Nanobody variants against a RelE/StbE family toxin

The target is a RelE/StbE family addiction module toxin from Parabacteroides: MKIIWDPLVKQQIEQIFRFNQTTFGTSKAKHIVESIYQHINLLKKFPLMGTIEQNTTDWAPPYRYLVEKHCKIYYTVDKDVIYVALIWDTRQDPQKLWTILK

The starting nanobody, numbered sequentially rather than by an antibody scheme: EVQLVESGGGLVKPGGSLRLSCAASGFTFSDNDMAWFRQAPGKEREFVSAITPGGSTYYADSVKGRFTISRDNAKNSLYLQMNSLRAEDTAVYYCAASEERPDGEDRIYWGQGTLVTVSS

Folding the sequences together gives this model.
């Protein structure tokens, strides 16, 4: 399995790091980001481990997500490719989610 | 030859507990990520829990706080302790292992499954 990262996800991980670094310190921020990467890397072994997003069940392929604290990590699986599209903070307006996922 | 054999399923009342076991052979158990999946009738197979060689654990939201995954590398065995069982936990539970191959064609190995029924 190959993981392809949307460029937005790299920016979001940097934002998560800086927010947590400011709030809780560098050590905590590093652990949070490492946990995100470790969770995503497990998709290489178990690509279907994420929960199917209900509003995309008709899509080809549907979106799935992993849960990391307040965030959903959205991805798709198509053949041997895992596309990581978005890290979504669930405390945001859910209508914005649908405009981003399209 | 990779073999995964689940056991410990059965009938249990809501609020009860079960412990599932998976005996593994044919690969280096201690080097591999292991997982539990489940499939209810008429539904797709869904993730329950995973454990890495380093001991990091992951849970589906629906089971977090109620289920505990563990492994015993000396016995080549994977376990799932299921507490506070609910009717919606009724499913066939599958042990899974993923073999990463040098040519990039990963294989997922599945057991035959063990049935868990939660009913009055």
């Amino acid at each position: 399995m190959k993981i392809i990262w949307d460029p937005l996800v790299k920016q979001q991980i940097e934002q998560i790091f800086r927010f947590n670094q400011t709030t809780f310190g560098t050590s905590k921020a590093k652990h949070i980001v490492e946990s995100i990467y470790q969770h995503i890397n497990l998709l290489k072994k178990f690509p279907l481990m994420g929960t199917i997003e209900q509003n995309t069940t008709d899509w080809a392929p549907p979106y799935r997500y992993l849960v990391e604290k307040h965030c959903k990590i959205y991805y798709t699986v198509d053949k041997d490719v895992i596309y990581v599209a978005l890290i979504w903070d669930t405390r945001q307006d859910p209508q914005k989610l649908w405009t981003i996922l399209k | 030859e990779v073999q995964l054999v689940e056991s410990g399923g059965g009938l249990v009342k809501p609020g009860g507990s079960l412990r599932l076991s998976c005996a593994a052979s044919g690969f280096t158990f201690s080097d591999n990520d292991m997982a539990w999946f489940r499939q209810a009738p008429g539904k797709e197979r869904e993730f329950v829990s995973a454990i890495t060689p380093g001991g990091s654990t992951y849970y589906a939201d629906s089971v977090k706080g109620r289920f505990t995954i563990s492994r015993d590398n000396a016995k080549n065995s994977l376990y799932l302790q299921m507490n506070s069982l609910r009717a919606e936990d009724t499913a066939v539970y599958y042990c899974a292992a993923s073999e990463e191959r040098p040519d990039g064609e990963d294989r997922i190995y599945w057991g035959q499954g063990t049935l868990v029924t939660v009913s009055s």

All structures and outcomes here are computed, and none has been confirmed by experiment.

What happens when the nanobody takes D to L at position 33 and S to E at position 98?

Prediction: The pair is expected to hurt. D33 in CDR1 and S98 in CDR3 both rest against the target's K45 and F46, and D33 also reaches its L42. The candidate has no reliable bound structure, so contacts cannot show which mutation is responsible.

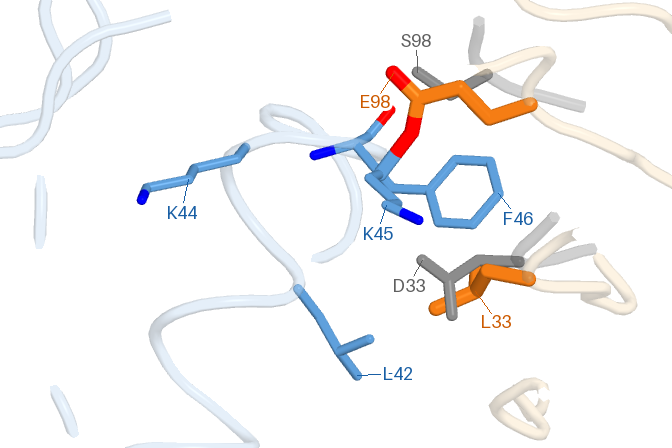
D to L at 33 and S to E at 98, with old side chains gray, new ones orange, and target L42, K44, K45 and F46 blue. These views use one predicted model apiece and draw its polar contacts as dashes; the text goes by what most predictions agree on, which may be fewer bonds.

What about S to K at position 56, in CDR2?

Prediction: This is predicted to improve binding. Serine only grazes target Q38, whereas lysine lies against it and hydrogen-bonds to target S35. Its length probably brings these polar helix residues within reach. K56 joins the baseline, the best design so far.

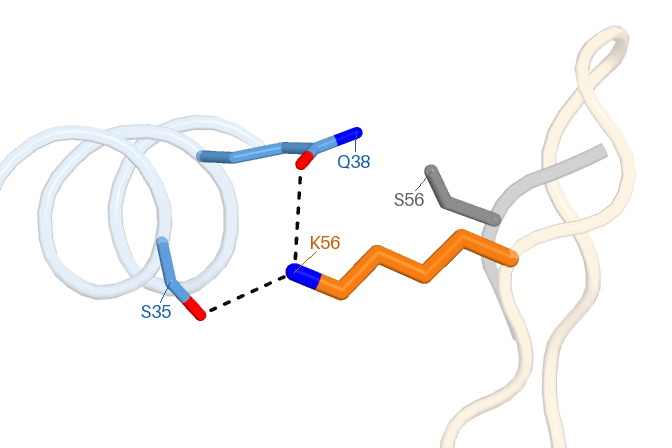
S to K at 56, beside target S35 and Q38.

How does CDR1 respond to D to W at position 33, M to N at 34 and A to V at 35?

Prediction: The combination is predicted to be very damaging. All three original residues meet target F46, M34 only faintly. Larger side chains at 33 and 35 may crowd that ring, but there is no dependable model to check.

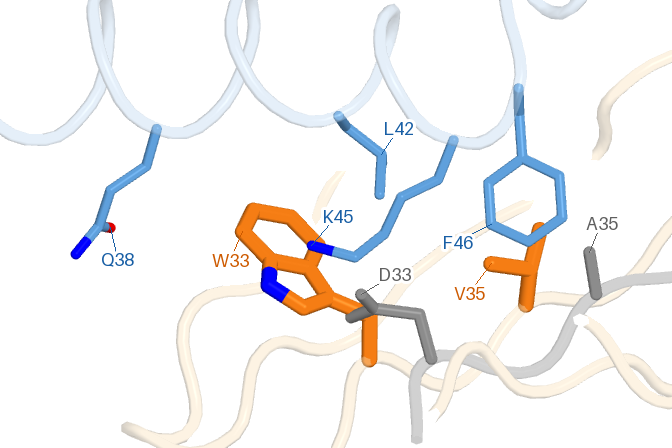
D to W at 33 and A to V at 35, near target Q38, L42, K45 and F46.

What does A to F at position 96 do?

Prediction: It is predicted to destabilize the complex severely. A96, at the base of CDR3, just brushes target F46. Although aromatic rings often pair well, this candidate finds no convincing fit, suggesting too little room for a second ring.

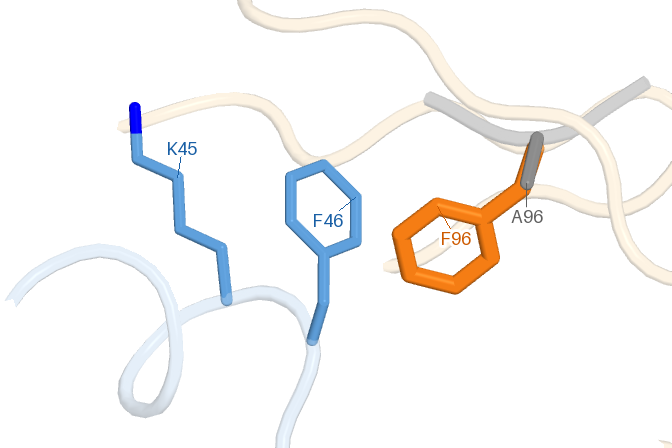
A to F at 96, with target K45 and F46.

What follows from D to E at position 33 with Y to L at position 58?

Prediction: Together they are predicted to impair binding. In the baseline, D33 forms a salt bridge with target K45, and Y58 in CDR2 covers target H39 and L42. Glutamate keeps the charge on a longer arm, while leucine gives up the ring and hydroxyl. Where either ends up is uncertain.

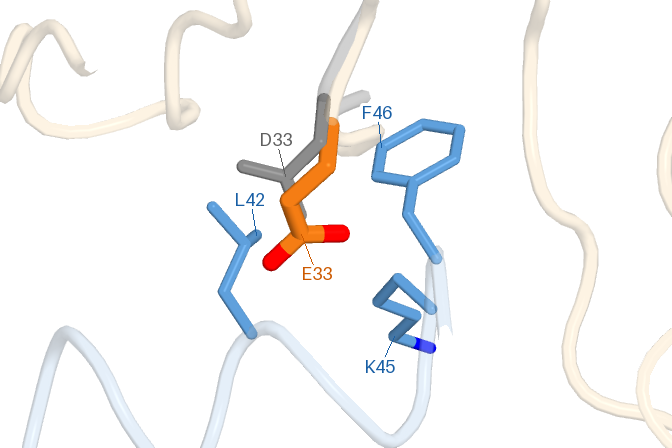
D to E at 33, near target L42, K45 and F46.

And D to L at position 33 alone?

Prediction: The mutation is predicted to be tolerated, without a gain, so the baseline stays. Leucine loses the salt bridge but still contacts target L42, K45 and F46. The charge thus seems dispensable, which casts suspicion on E98 in the first candidate.

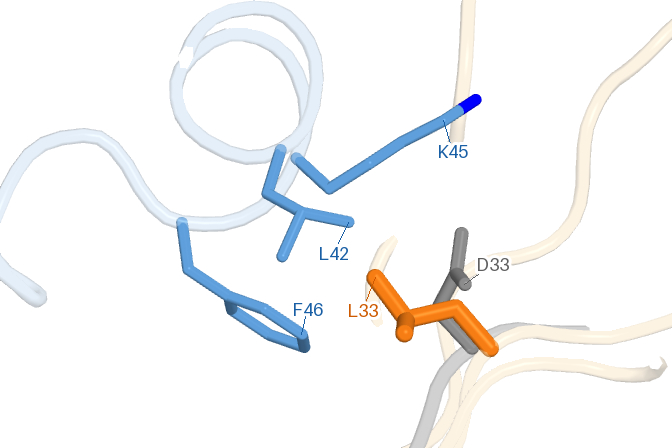
D to L at 33, against target L42, K45 and F46.

How do M to W at position 34 and I to W at position 108 fare?

Prediction: They are expected to hurt badly. I108 in CDR3 leans on target F46, which M34 hardly reaches. Either tryptophan might be too bulky for the interface or the nanobody's own fold; the model is too uncertain to say.

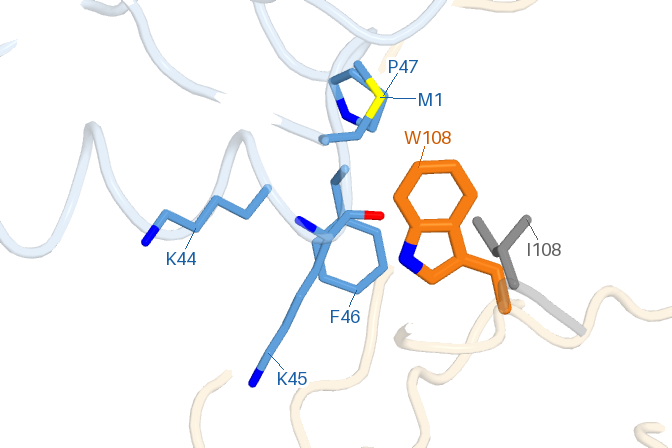
I to W at 108, with target M1, K44, K45, F46 and P47.

What about Y to R at position 58 with A to S at position 96?

Prediction: This pair is predicted to impair binding greatly, leaving no trustworthy arrangement. A flexible cation replaces the ring over target H39 and L42, and a hydroxyl appears near target F46. Both plausibly suit these largely nonpolar contacts poorly.

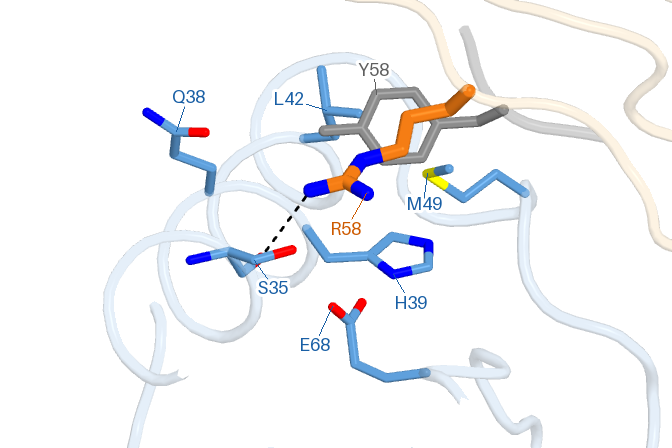
Y to R at 58, with target residues including Q38, H39 and L42.

What comes of A to L at position 35 and S to D at position 98?

Prediction: They are predicted to destabilize the complex strongly. Both small residues sit against target F46, and S98 also meets target K45. Added bulk or a charge beside the ring could be responsible, though the new contacts cannot be assigned.

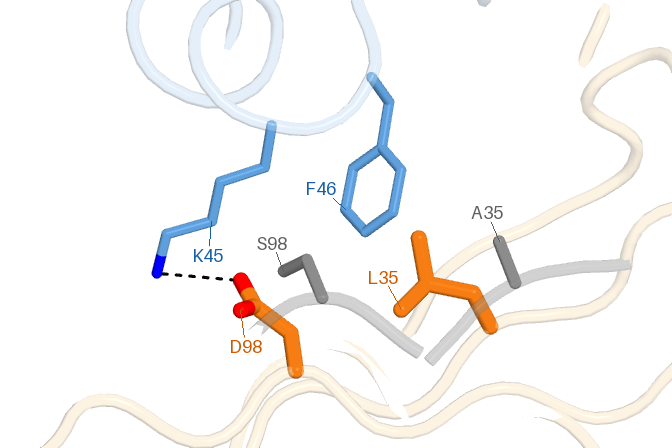
S to D at 98 and A to L at 35, beside target K45 and F46.

How about D to A at position 33 and D to L at position 106?

Prediction: These are expected to help greatly, and both enter the baseline. A33 gives up the salt bridge and only skims target L42, K45 and F46. In CDR3, L106 settles on target M1 and P47, whereas aspartate grazed target K44 and K45. The nanobody's S98 trades its contact with target F46 for a hydrogen bond to the backbone of target K45. A smaller residue at 33 may let the loops seat better, but neither mutation is tested alone.

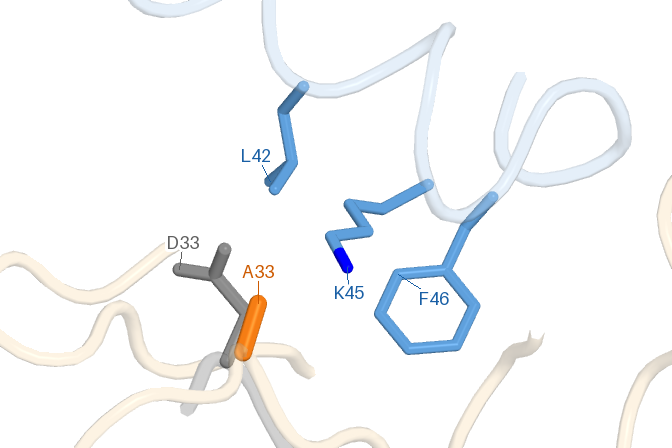
D to A at 33, with target L42, K45 and F46.

What happens with Y to L at position 58, A to V at 97 and L to H at 106?

Prediction: The trio is predicted to be highly damaging. L58 still touches target H39 and L42, and V97, like alanine, scarcely meets target F46. H106 leaves target M1 and P47 for K45. The nanobody's S98 regains target F46, while its K56 loses the hydrogen bond to target S35. No single shift clearly explains so large a loss.

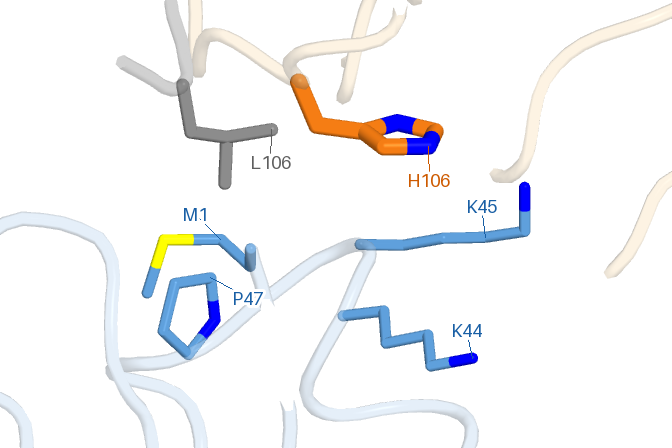
L to H at 106, among target M1, K44, K45 and P47.

What do N to A at position 32, L to D at 106 and I to L at 108 bring?

Prediction: They are predicted to stabilize the complex, and all three are carried forward. D106 now forms a salt bridge with target K45. L108 rests on target F46, with which I108 no longer had steady contact. The nanobody's A33 and A50 also close in on that ring, and A33 on target K45. Position 32 makes no lasting contact either way. Snugger packing and the charge pair are plausible reasons, and leucine at 106 appears unnecessary here.

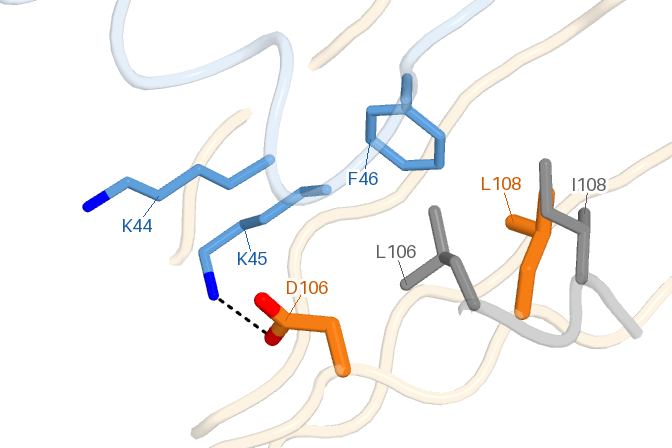
L to D at 106 and I to L at 108 near target K44, K45 and F46, with the old binder overlaid on the new pose.

How does this baseline take A to L at position 35 with Y to R at position 58?

Prediction: The mutations are expected to hurt severely, and no credible bound structure emerges. Leucine may crowd target F46 where alanine fits, and arginine may cover target H39 and L42 less well than tyrosine. Each appears in an earlier poor candidate, but never alone.

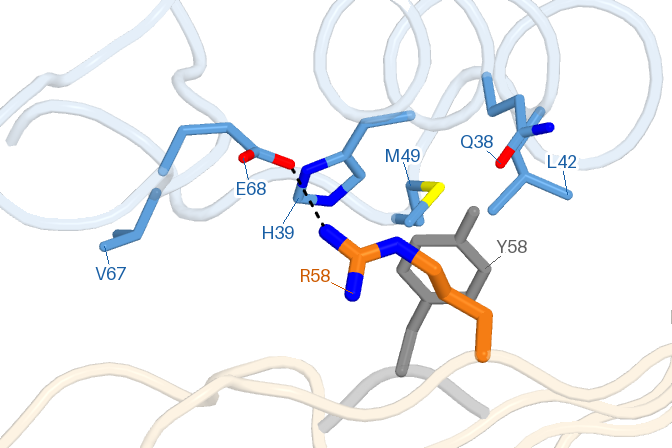
Y to R at 58, with target residues including H39, L42 and M49.

What about P to S at position 53, P to Y at 102 and D to Y at 106?

Prediction: The set is predicted to be neutral and is not kept. Positions 53 and 102 have no steady target contact before or after. Y106 swaps the salt bridge for packing along target K44 and K45, which perhaps compensates. Meanwhile, the nanobody's A33 loses target K45, and its A50 loses target F46.

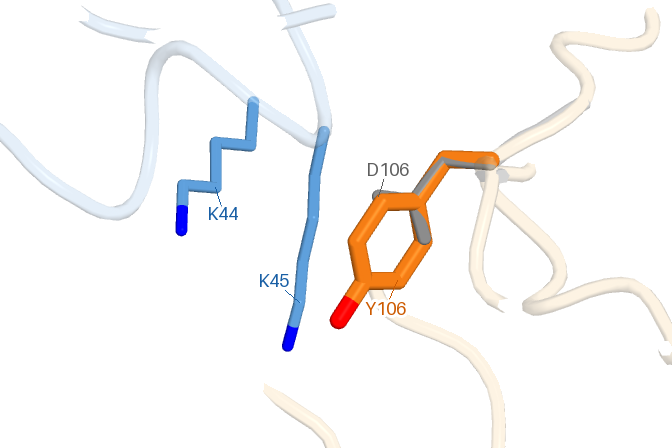
D to Y at 106, beside target K44 and K45.

What results from A to D at position 33, S to N at 98 and D to S at 106?

Prediction: This combination is predicted to impair binding. D33 and N98 retain their predecessors' contacts with target K45 and F46, including the backbone hydrogen bond from 98. However, S106 drops the salt bridge with nothing in return, and the nanobody's E105 loses a hydrogen bond to the backbone of target M1. A looser CDR3 may contribute, as may the returning aspartate.

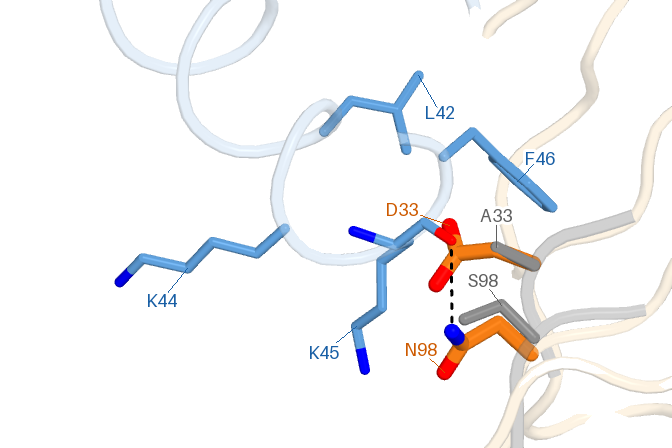
S to N at 98 and A to D at 33, with target L42, K44, K45 and F46.

And A to D at position 33 with Y to F at 58 and D to L at 106?

Prediction: These are predicted to be very damaging. D33 adds target L42 to its contacts, and F58 keeps target H39 and L42 while adding Q38. L106 touches target K45 but cannot pair with its charge. The nanobody's A50 leaves target F46, and its E105 again loses target M1. The added contacts apparently do not make up for these losses.

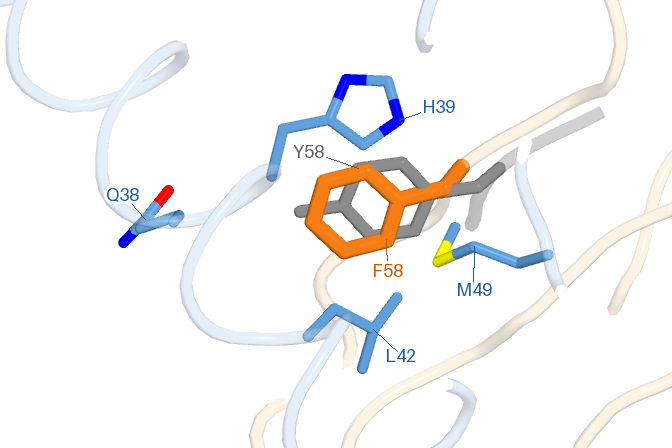
Y to F at 58, near target Q38, H39, L42 and M49.

The best design overall carries N to A at position 32, D to A at 33, S to K at 56 and I to L at 108. Its interface is confidently modelled, and it is predicted to bind far better than the start: EVQLVESGGGLVKPGGSLRLSCAASGFTFSDAAMAWFRQAPGKEREFVSAITPGGKTYYADSVKGRFTISRDNAKNSLYLQMNSLRAEDTAVYYCAASEERPDGEDRLYWGQGTLVTVSS

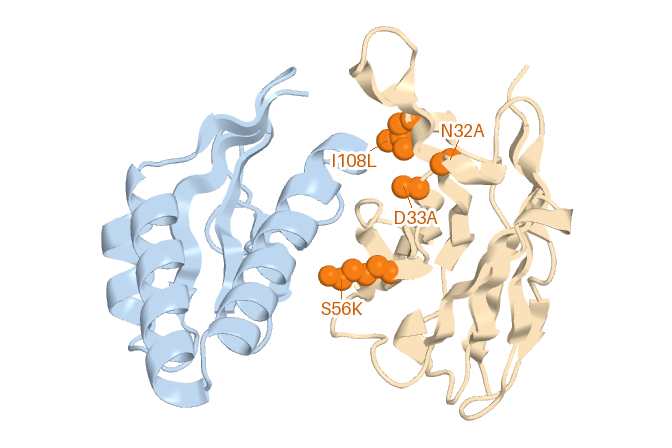
The final complex, with the target pale blue, the nanobody pale orange and side chains that differ from the start as orange spheres.

The predictions favor a binder that surrounds target F46 with small side chains (A33, A35, A50 and S98) and the mid-sized, nonpolar L108. Framework residues extend the patch, with F37 and F47 on target M49 and D61 on target V67. Tyrosine at 58 covers target H39 and L42, and every candidate replacing it fares worse, though always alongside other mutations.

Among polar contacts, they favor lysine at 56, the only gain isolated to one mutation, which hydrogen-bonds to target Q38 in the final model. The nanobody's S98 and E105 hold the target backbone, and D106 pairs with target K45, although position 106 also accepts leucine or tyrosine in some settings. The predictions argue against phenylalanine at 96 and, less certainly because those mutations come in groups, against enlarging A35, replacing M34, acidic residues at 98, and tryptophan at 33 or 108.